# Mutating a minibinder against a Leptonema illini protein

The target is the plasmid stabilization system protein from Leptonema illini.

Target sequence: MKRYKFGEHARQELILTTKGYRAISASLSRRFVKEFQATLSTIRQFPEIGVQSYGGAQKFHLDVFKYTIVYIVLDDIVHIVAVAPQRKKPGYWKDRLRNIHQ

Starting binder: DREKLIKEFEKEKELMLKALDKIGKGEERVEAAKKILRHVYRQIKIAVENKEDIELIISALRAGKKLFKKVGLSDEEIDKVFSKSPFHPEIQ

Here is the predicted structure of the unmutated complex.
Amino acid sequence: MKRYKFGEHARQELILTTKGYRAISASLSRRFVKEFQATLSTIRQFPEIGVQSYGGAQKFHLDVFKYTIVYIVLDDIVHIVAVAPQRKKPGYWKDRLRNIHQ
Amino acid sequence: DREKLIKEFEKEKELMLKALDKIGKGEERVEAAKKILRHVYRQIKIAVENKEDIELIISALRAGKKLFKKVGLSDEEIDKVFSKSPFHPEIQ
């Protein structure tokens, strides 16, 4: 499985989303984290599985929760660009790609 | 409508899984391909539910086809499986 790194904005999105679900119930939050981890594992096993998007980034949807993992593979590392609500404006994360190349 | 379209994609997935079993049920490469296929069709279902563009569906199928090659399926084997999809000409 490939190594992975969170971009700072993606890490914050994951934290805020997890906290939001915890405010509803601890059980819902645990299910979200479990599905997120399983989805990330799939990406790490099959990095090419994601749908091609802007700037070489790829997208892969969570199954139950309405979120998408946005990532880019550089130097055999999976860089998580966004933990994106599916209702949010497509491509709102595009500017984050500049920070990964630095 | 969307429910009918989702049912048609599930039927395609089942036909493709069956074709994979004929290639070599239990073989590591075939079991990996089946896992990839289930992920692809899950993404397609979500794309349909979200009313996403057909290009996203085609892109998901292309990604699956590429990964089939990486896990060890031959071009002939891949063609036998993906011929079950009406999008086969477009994902060449």
């Amino acid at each position: 499985m490939k190594r992975y790194k969170f971009g700072e904005h993606a890490r914050q999105e994951l934290i805020l989303t997890t906290k939001g679900y915890r405010a509803i119930s601890a059980s819902l939050s645990r299910r979200f984290v479990k599905e997120f981890q399983a989805t990330l594992s799939t990406i790490r096993q099959f990095p090419e599985i994601g749908v091609q998007s802007y700037g070489g980034a790829q997208k892969f949807h969570l199954d139950v929760f309405k979120y998408t993992i946005v990532y880019i593979v550089l130097d055999d590392i999976v860089h998580i660009v966004a933990v994106a609500p599916q209702r949010k404006k497509p491509g709102y994360w595009k500017d984050r790609l500049r920070n990964i190349h630095q | 409508d969307r429910e009918k379209l989702i049912k048609e994609f599930e039927k395609e997935k089942e036909l493709m899984l069956k074709a994979l079993d004929k290639i070599g049920k239990g073989e590591e490469r075939v079991e990996a391909a089946k896992k990839i296929l289930r992920h692809v069709y899950r993404q397609i279902k979500i794309a349909v539910e979200n009313k996403e563009d057909i290009e996203l569906i085609i892109s998901a199928l292309r990604a699956g086809k590429k990964l089939f090659k990486k896990v060890g399926l031959s071009d002939e084997e891949i063609d036998k499986v993906f011929s079950k999809s009406p999008f086969h000409p477009e994902i060449q």

All structures and binding effects described here are inferred by computation, not observed in experiments.

## Step 1: E52R

Binder Glu52, in a loop, hydrogen-bonds to target His61. How does E52R compare with the parent sequence, meaning the best design so far?

Prediction: It probably falls far short. No reliable binding pose emerges, perhaps because the charge reversal disrupts the bond to His61.

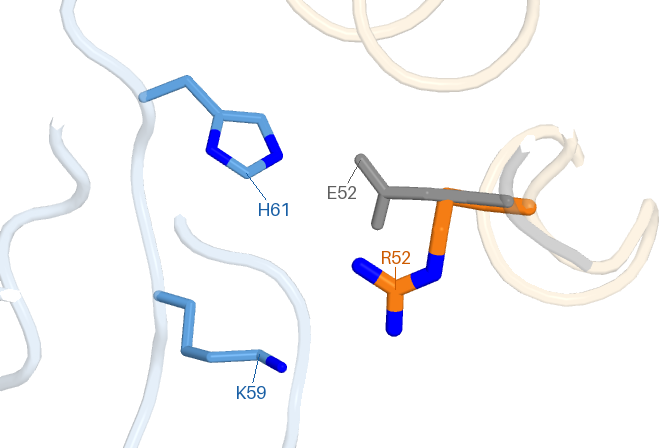
E52R near target Lys59 and His61, with the old side chain gray, the new one orange and target residues blue. Here and below, any dashes link polar atoms that lie close in one sampled model; only those that persist from model to model count as bonds in the text.

## Step 2: S59I+A60L

In binder helix 3, Ser59 grazes target Val51 and Gln52, and Ala60 grazes Val51. Is the binder improved by S59I+A60L?

Prediction: It appears not; modelled binding worsens sharply. The binder cannot be placed with confidence. Two larger side chains may crowd this surface.

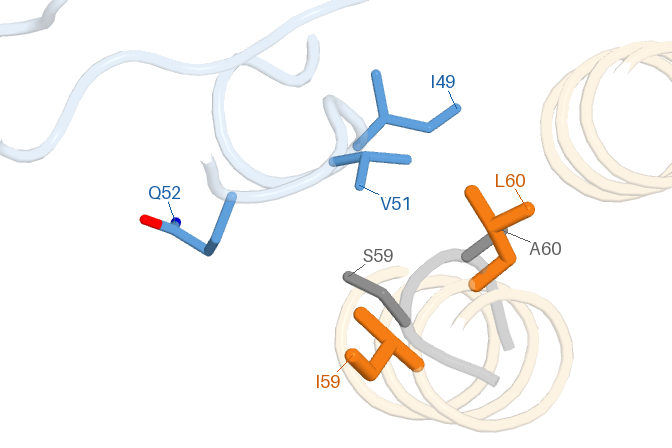
S59I+A60L with target Ile49, Val51 and Gln52.

## Step 3: A47I

Ala47, in binder helix 2, has no lasting target contact. Does A47I bring stronger binding?

Prediction: Yes, much stronger binding is expected, and A47I is carried forward. Ile47 only brushes target Val51 and His61. It may fill a gap or steady the binder, though such light contacts hardly explain the gain.

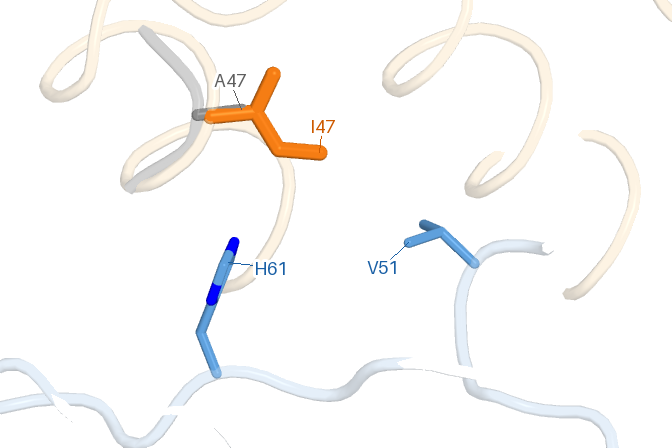
A47I with target Val51 and His61.

## Step 4: E52R

With Ile47 in place, binder Glu52 still hydrogen-bonds to target His61. How does E52R affect this binder?

Prediction: It probably underperforms the parent sequence by far. Arg52 finds no stable partner, binder Ser59 loses target Val51 and Gln52, and binder Ala63 loses target Ile49. The His61 bond may help seat helix 3.

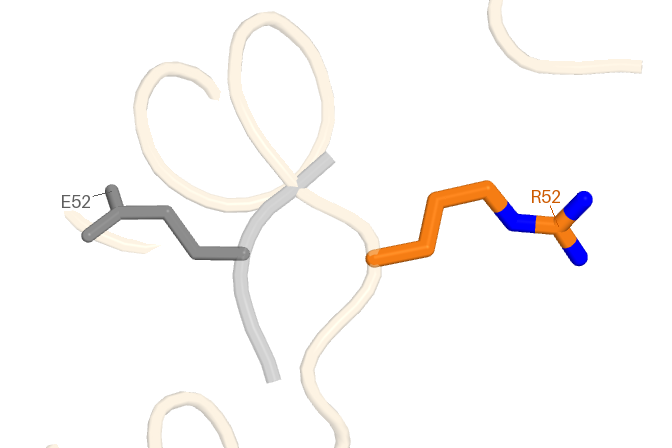
E52R, with the parent binder laid onto the new pose.

## Step 5: I46V

Ile46, in binder helix 2, rests against target His61. Is the binder improved by I46V?

Prediction: It appears not; computed binding worsens. Val46 still meets His61, and binder Lys45 and Glu49 gain salt bridges to target Asp63 and Lys66, but binder Ser59 leaves target Val51. The shorter side chain may shift the fit.

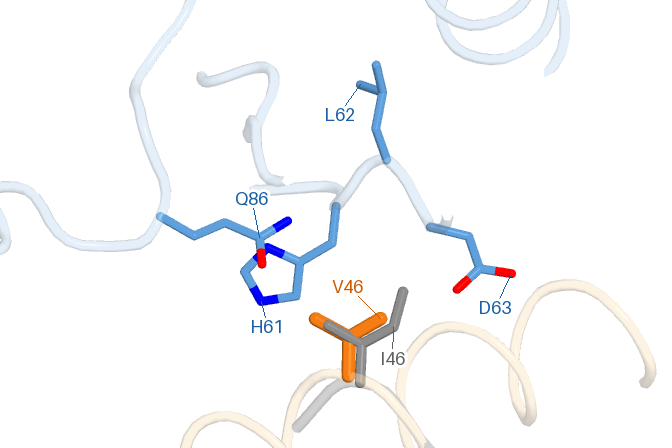
I46V with target His61, Leu62, Asp63 and Gln86.

## Step 6: A32L+A63N

Binder Ala32 (helix 2) has no regular target contact, while Ala63 (helix 3) lies against target Ile49. Does A32L+A63N strengthen binding?

Prediction: No, predicted binding weakens greatly, and no dependable pose is found. Polar asparagine may suit Ile49 poorly here, but either mutation could be responsible.

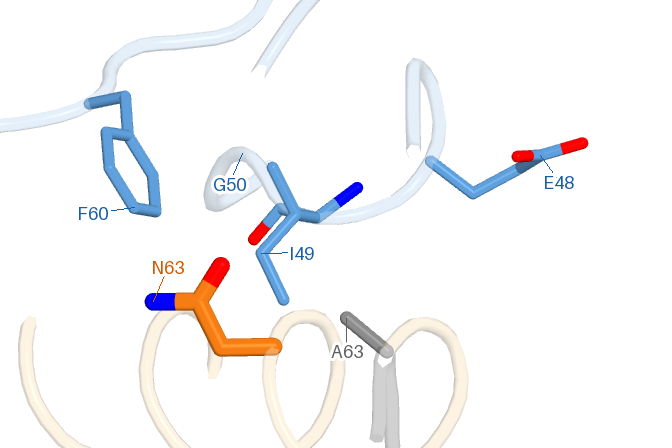
A63N laid onto the parent's pose, with target Glu48, Ile49, Gly50 and Phe60.

## Step 7: A63N+E77Q

Binder Ala63 contacts target Ile49, while Glu77, in binder helix 4, lacks a target partner. How does A63N+E77Q compare with the parent sequence?

Prediction: It probably does far worse, again with an uncertain pose. Suspicion falls on the shared A63N, although neither step isolates it.

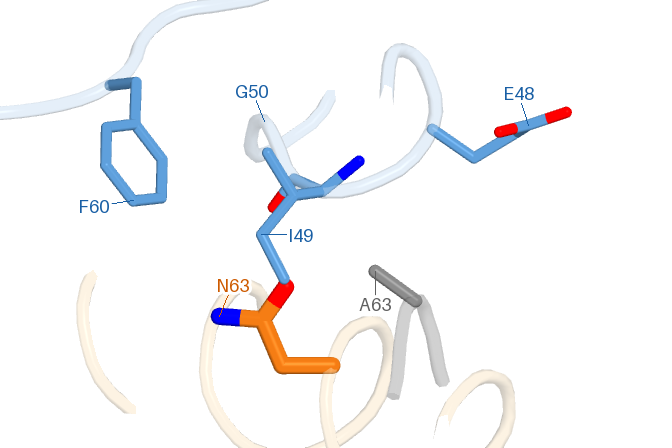
A63N overlaid on the parent's pose beside target Glu48, Ile49, Gly50 and Phe60.

## Step 8: A60I+H88Y

Binder Ala60 skims target Val51, while His88, in binder helix 5, makes no lasting target contact. Is the binder improved by A60I+H88Y?

Prediction: It appears not; modelled binding worsens. Ile60 packs against target Gly50 and Val51, binder Leu56 gains Val51, and Tyr88 stays unengaged. However, binder His39 and Ser59 lose their packing against target Ile49 and Val51, which may outweigh those gains.

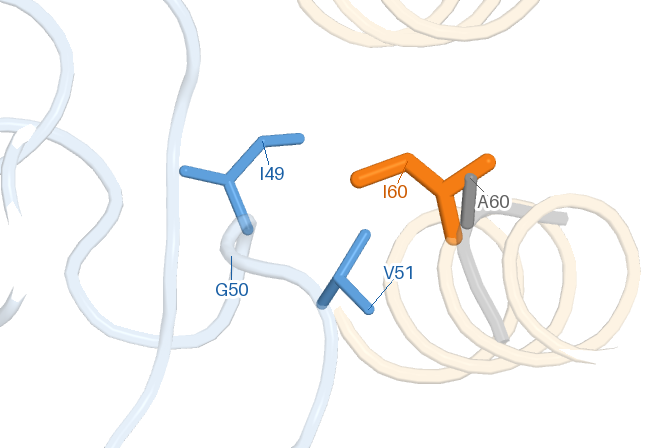
A60I with target Ile49, Gly50 and Val51.

## Step 9: L56Y+A60I

In binder helix 3, Leu56 lightly contacts target Val51 and Gln52, and Ala60 just reaches Val51. Does L56Y+A60I bring stronger binding?

Prediction: Yes, stronger binding is expected, and both mutations are kept. Tyr56 lies against target Val51 and Lys59, hydrogen-bonding to the lysine. Ile60 covers target Gly50 and Val51, and binder Ile46 reaches target Asp63. The contrast with step 8 suggests that tyrosine's ring and hydroxyl help, though H88Y complicates that comparison.

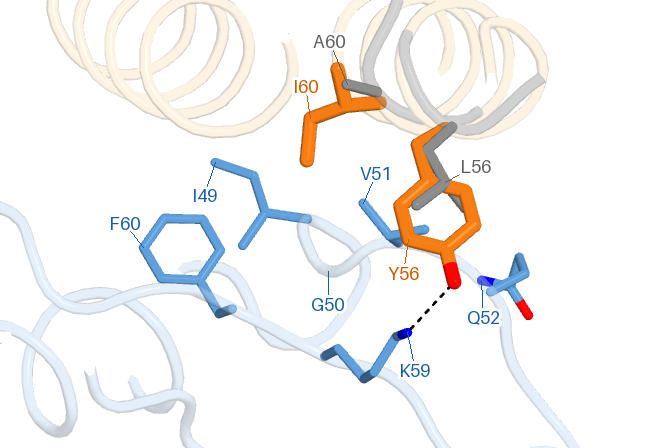
L56Y+A60I with target Gly50, Val51, Gln52 and Lys59.

## Step 10: K35W

Lys35, in binder helix 2, grazes target Gln45. How does K35W affect this binder?

Prediction: It probably underperforms the parent sequence badly. Trp35 meets target Thr42 and Phe46, and binder Val71 also reaches Phe46. Yet binder His39 loses target Phe46 and Ile49, and binder Ile46 loses target Asp63. The bulky ring seems to displace useful packing.

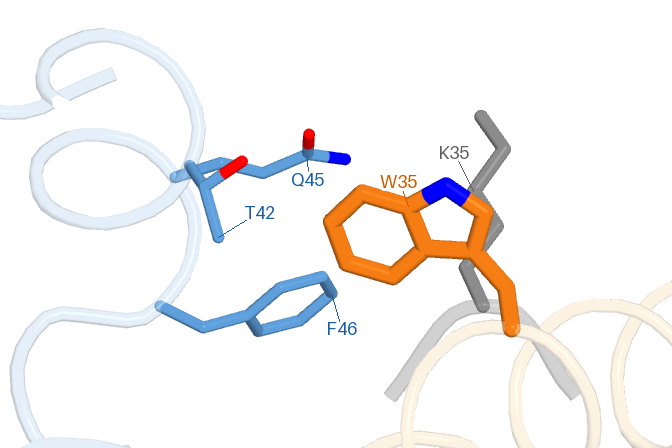
K35W with target Thr42, Gln45 and Phe46.

## Step 11: E52R

Binder Glu52 retains its hydrogen bond to target His61, now alongside binder Tyr56. Is this binder improved by E52R?

Prediction: It appears not; computed binding worsens greatly. Arg52 merely brushes target Gln86 and Pro90, and binder Ile46 leaves target Asp63. Losing the His61 bond is again a plausible cause.

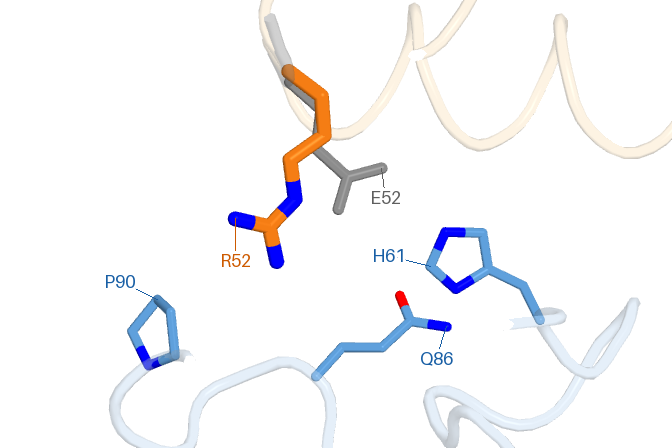
E52R with target His61, Gln86 and Pro90.

## Step 12: R42K+A63N

Binder Arg42 (helix 2) leans on target Asp63, and binder Ala63 on target Ile49. Does R42K+A63N strengthen binding?

Prediction: No; predicted binding roughly matches the parent sequence, which stays. Lys42 forms a salt bridge with Asp63, and Asn63 hydrogen-bonds to the backbone of target Glu48, Ile49 and Gly50. Binder Val40 and Ile60 join Asn63 against Ile49, while binder His39 and Ser59 lose packing. Gains and losses may cancel.

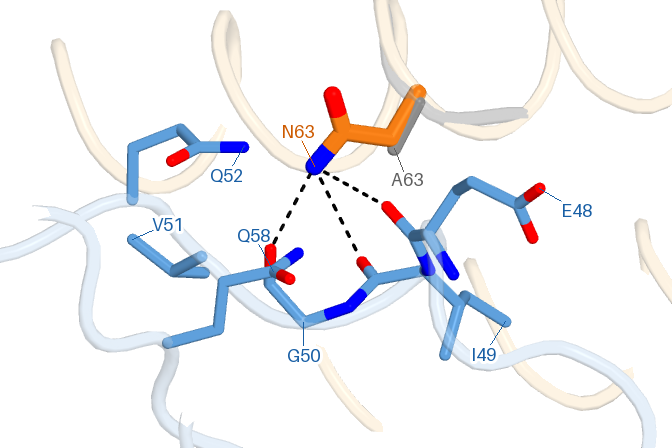
A63N with target Glu48, Ile49, Gly50 and Val51.

## Step 13: Y56E

Binder Tyr56 contacts target Val51 and hydrogen-bonds to target Lys59. How does Y56E compare with the parent sequence?

Prediction: It probably performs about equally, and is not kept. Glu56 holds Val51 and forms a salt bridge with Lys59, perhaps offsetting packing lost by binder Ile46, Ser59 and Ile60.

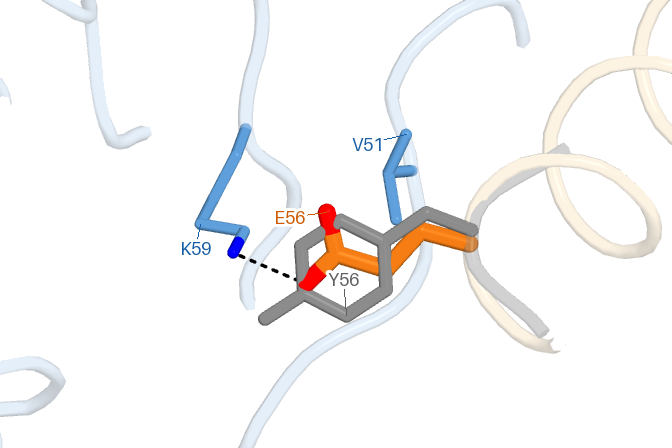
Y56E with target Val51 and Lys59.

## Step 14: E77Q+I78V

Neither Glu77 nor Ile78, in binder helix 4, steadily touches the target. Is the binder improved by E77Q+I78V?

Prediction: It appears not; little changes, and the parent sequence stays. Binder Ile60 loses target Gly50, but both new residues remain off the interface, which likely explains the tolerance.

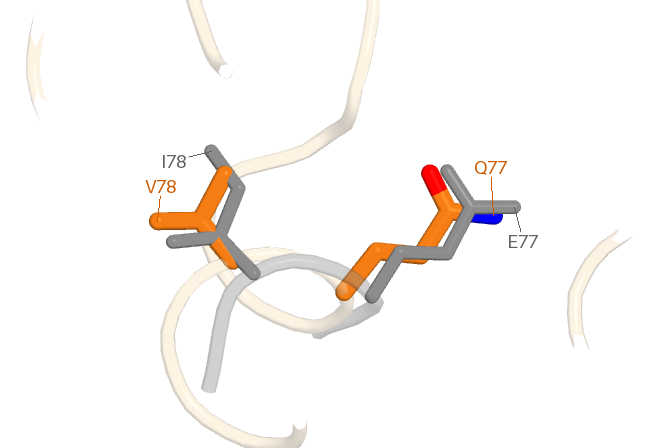
E77Q+I78V, with no target residue close enough to draw.

## Step 15: K35E+A63N

Binder Lys35 skims target Gln45, and binder Ala63 sits against target Ile49. Does K35E+A63N bring stronger binding?

Prediction: No, modelled binding weakens sharply. Asn63 bonds to the backbone of target Ile49 and Gly50, but Glu35 has no partner. Binder His39 gains a hydrogen bond to target Thr42 while losing Phe46 and Ile49, and binder Asn50 loses target Gln86. Since step 12 tolerates A63N, the charge reversal is the likelier cause.

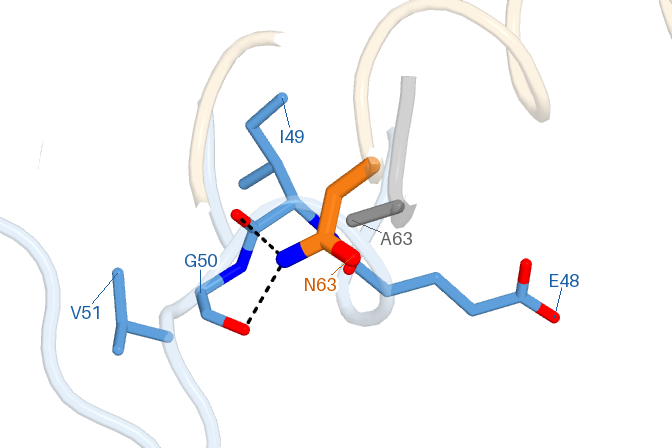
A63N with target Glu48, Ile49, Gly50 and Val51.

## Step 16: E52R+Y56E

Binder Glu52 hydrogen-bonds to target His61, and binder Tyr56 engages target Val51 and Lys59. How does E52R+Y56E affect this binder?

Prediction: It probably outperforms the parent sequence, and both mutations are kept. Arg52 now packs against His61 and hydrogen-bonds to it, despite the positive Lys59 nearby. Glu56 touches Val51, forms a salt bridge with Lys59 and also bonds to His61. Binder Ile60 gains target Phe60, though binder Arg42 loses target Asp63 and binder Glu49 approaches that like charge.

Neither mutation helps this parent alone (steps 11 and 13). Glu56 may offset the local positive charge enough for Arg52 to settle on His61.

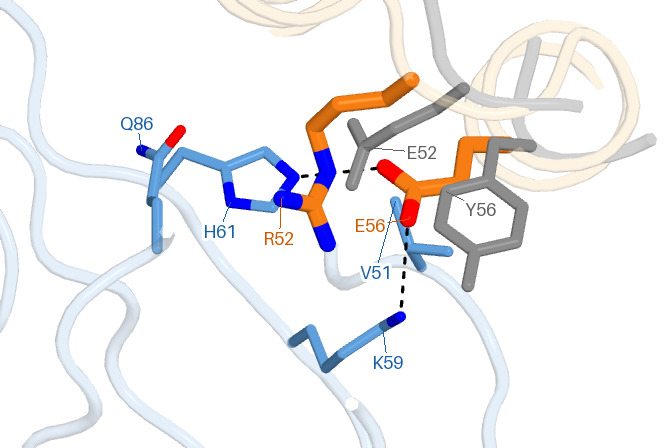
E52R+Y56E with target Val51, Lys59, His61 and Gln86.

## The resulting design

The best design carries A47I+E52R+L56E+A60I. It has a confidently modelled interface and is predicted to bind far better than the starting binder.

Final sequence: DREKLIKEFEKEKELMLKALDKIGKGEERVEAAKKILRHVYRQIKIIVENKRDIEEIISILRAGKKLFKKVGLSDEEIDKVFSKSPFHPEIQ

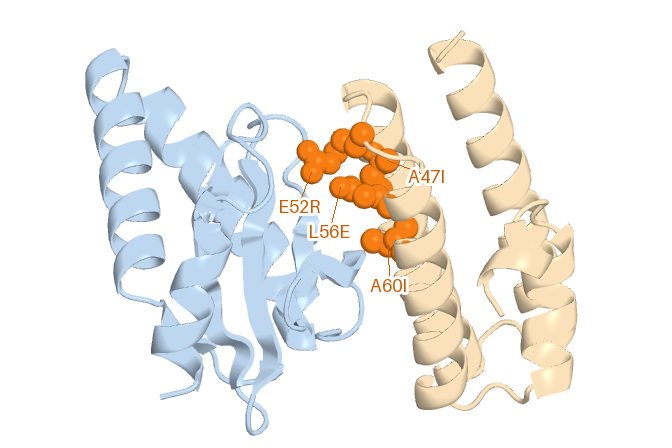
The whole final complex, with the target pale blue, the binder pale orange and side chains that differ from the start as orange spheres.

## What this target wants from a binder

The predictions favor a close, largely nonpolar fit over target Phe46, Ile49, Gly50 and Val51, supplied by binder Ile36, His39, Ser59, Ile60, Ala63 and Leu67. Near target His61, they favor isoleucine at binder positions 46 and 47, and a hydrogen-bonding side chain at 52. Target Lys59 suits a polar partner at binder position 56, either tyrosine or glutamate, with Glu56 plus Arg52 faring best.

Binder Gln43 bonds to the backbone of target His61, while binder Asn50 and Lys70 pair with target Gln86 and Glu48. These polar contacts are untested by mutation.

In the binder, the predictions disfavor Arg52 without Glu56, shortening Ile46, enlarging Ser59 and Ala60 together, and replacing Lys35 with tryptophan or, less certainly, glutamate. Asn63 brings no gain in any pairing tried. Added contacts tend not to pay when binder His39 loses its hold on target Ile49.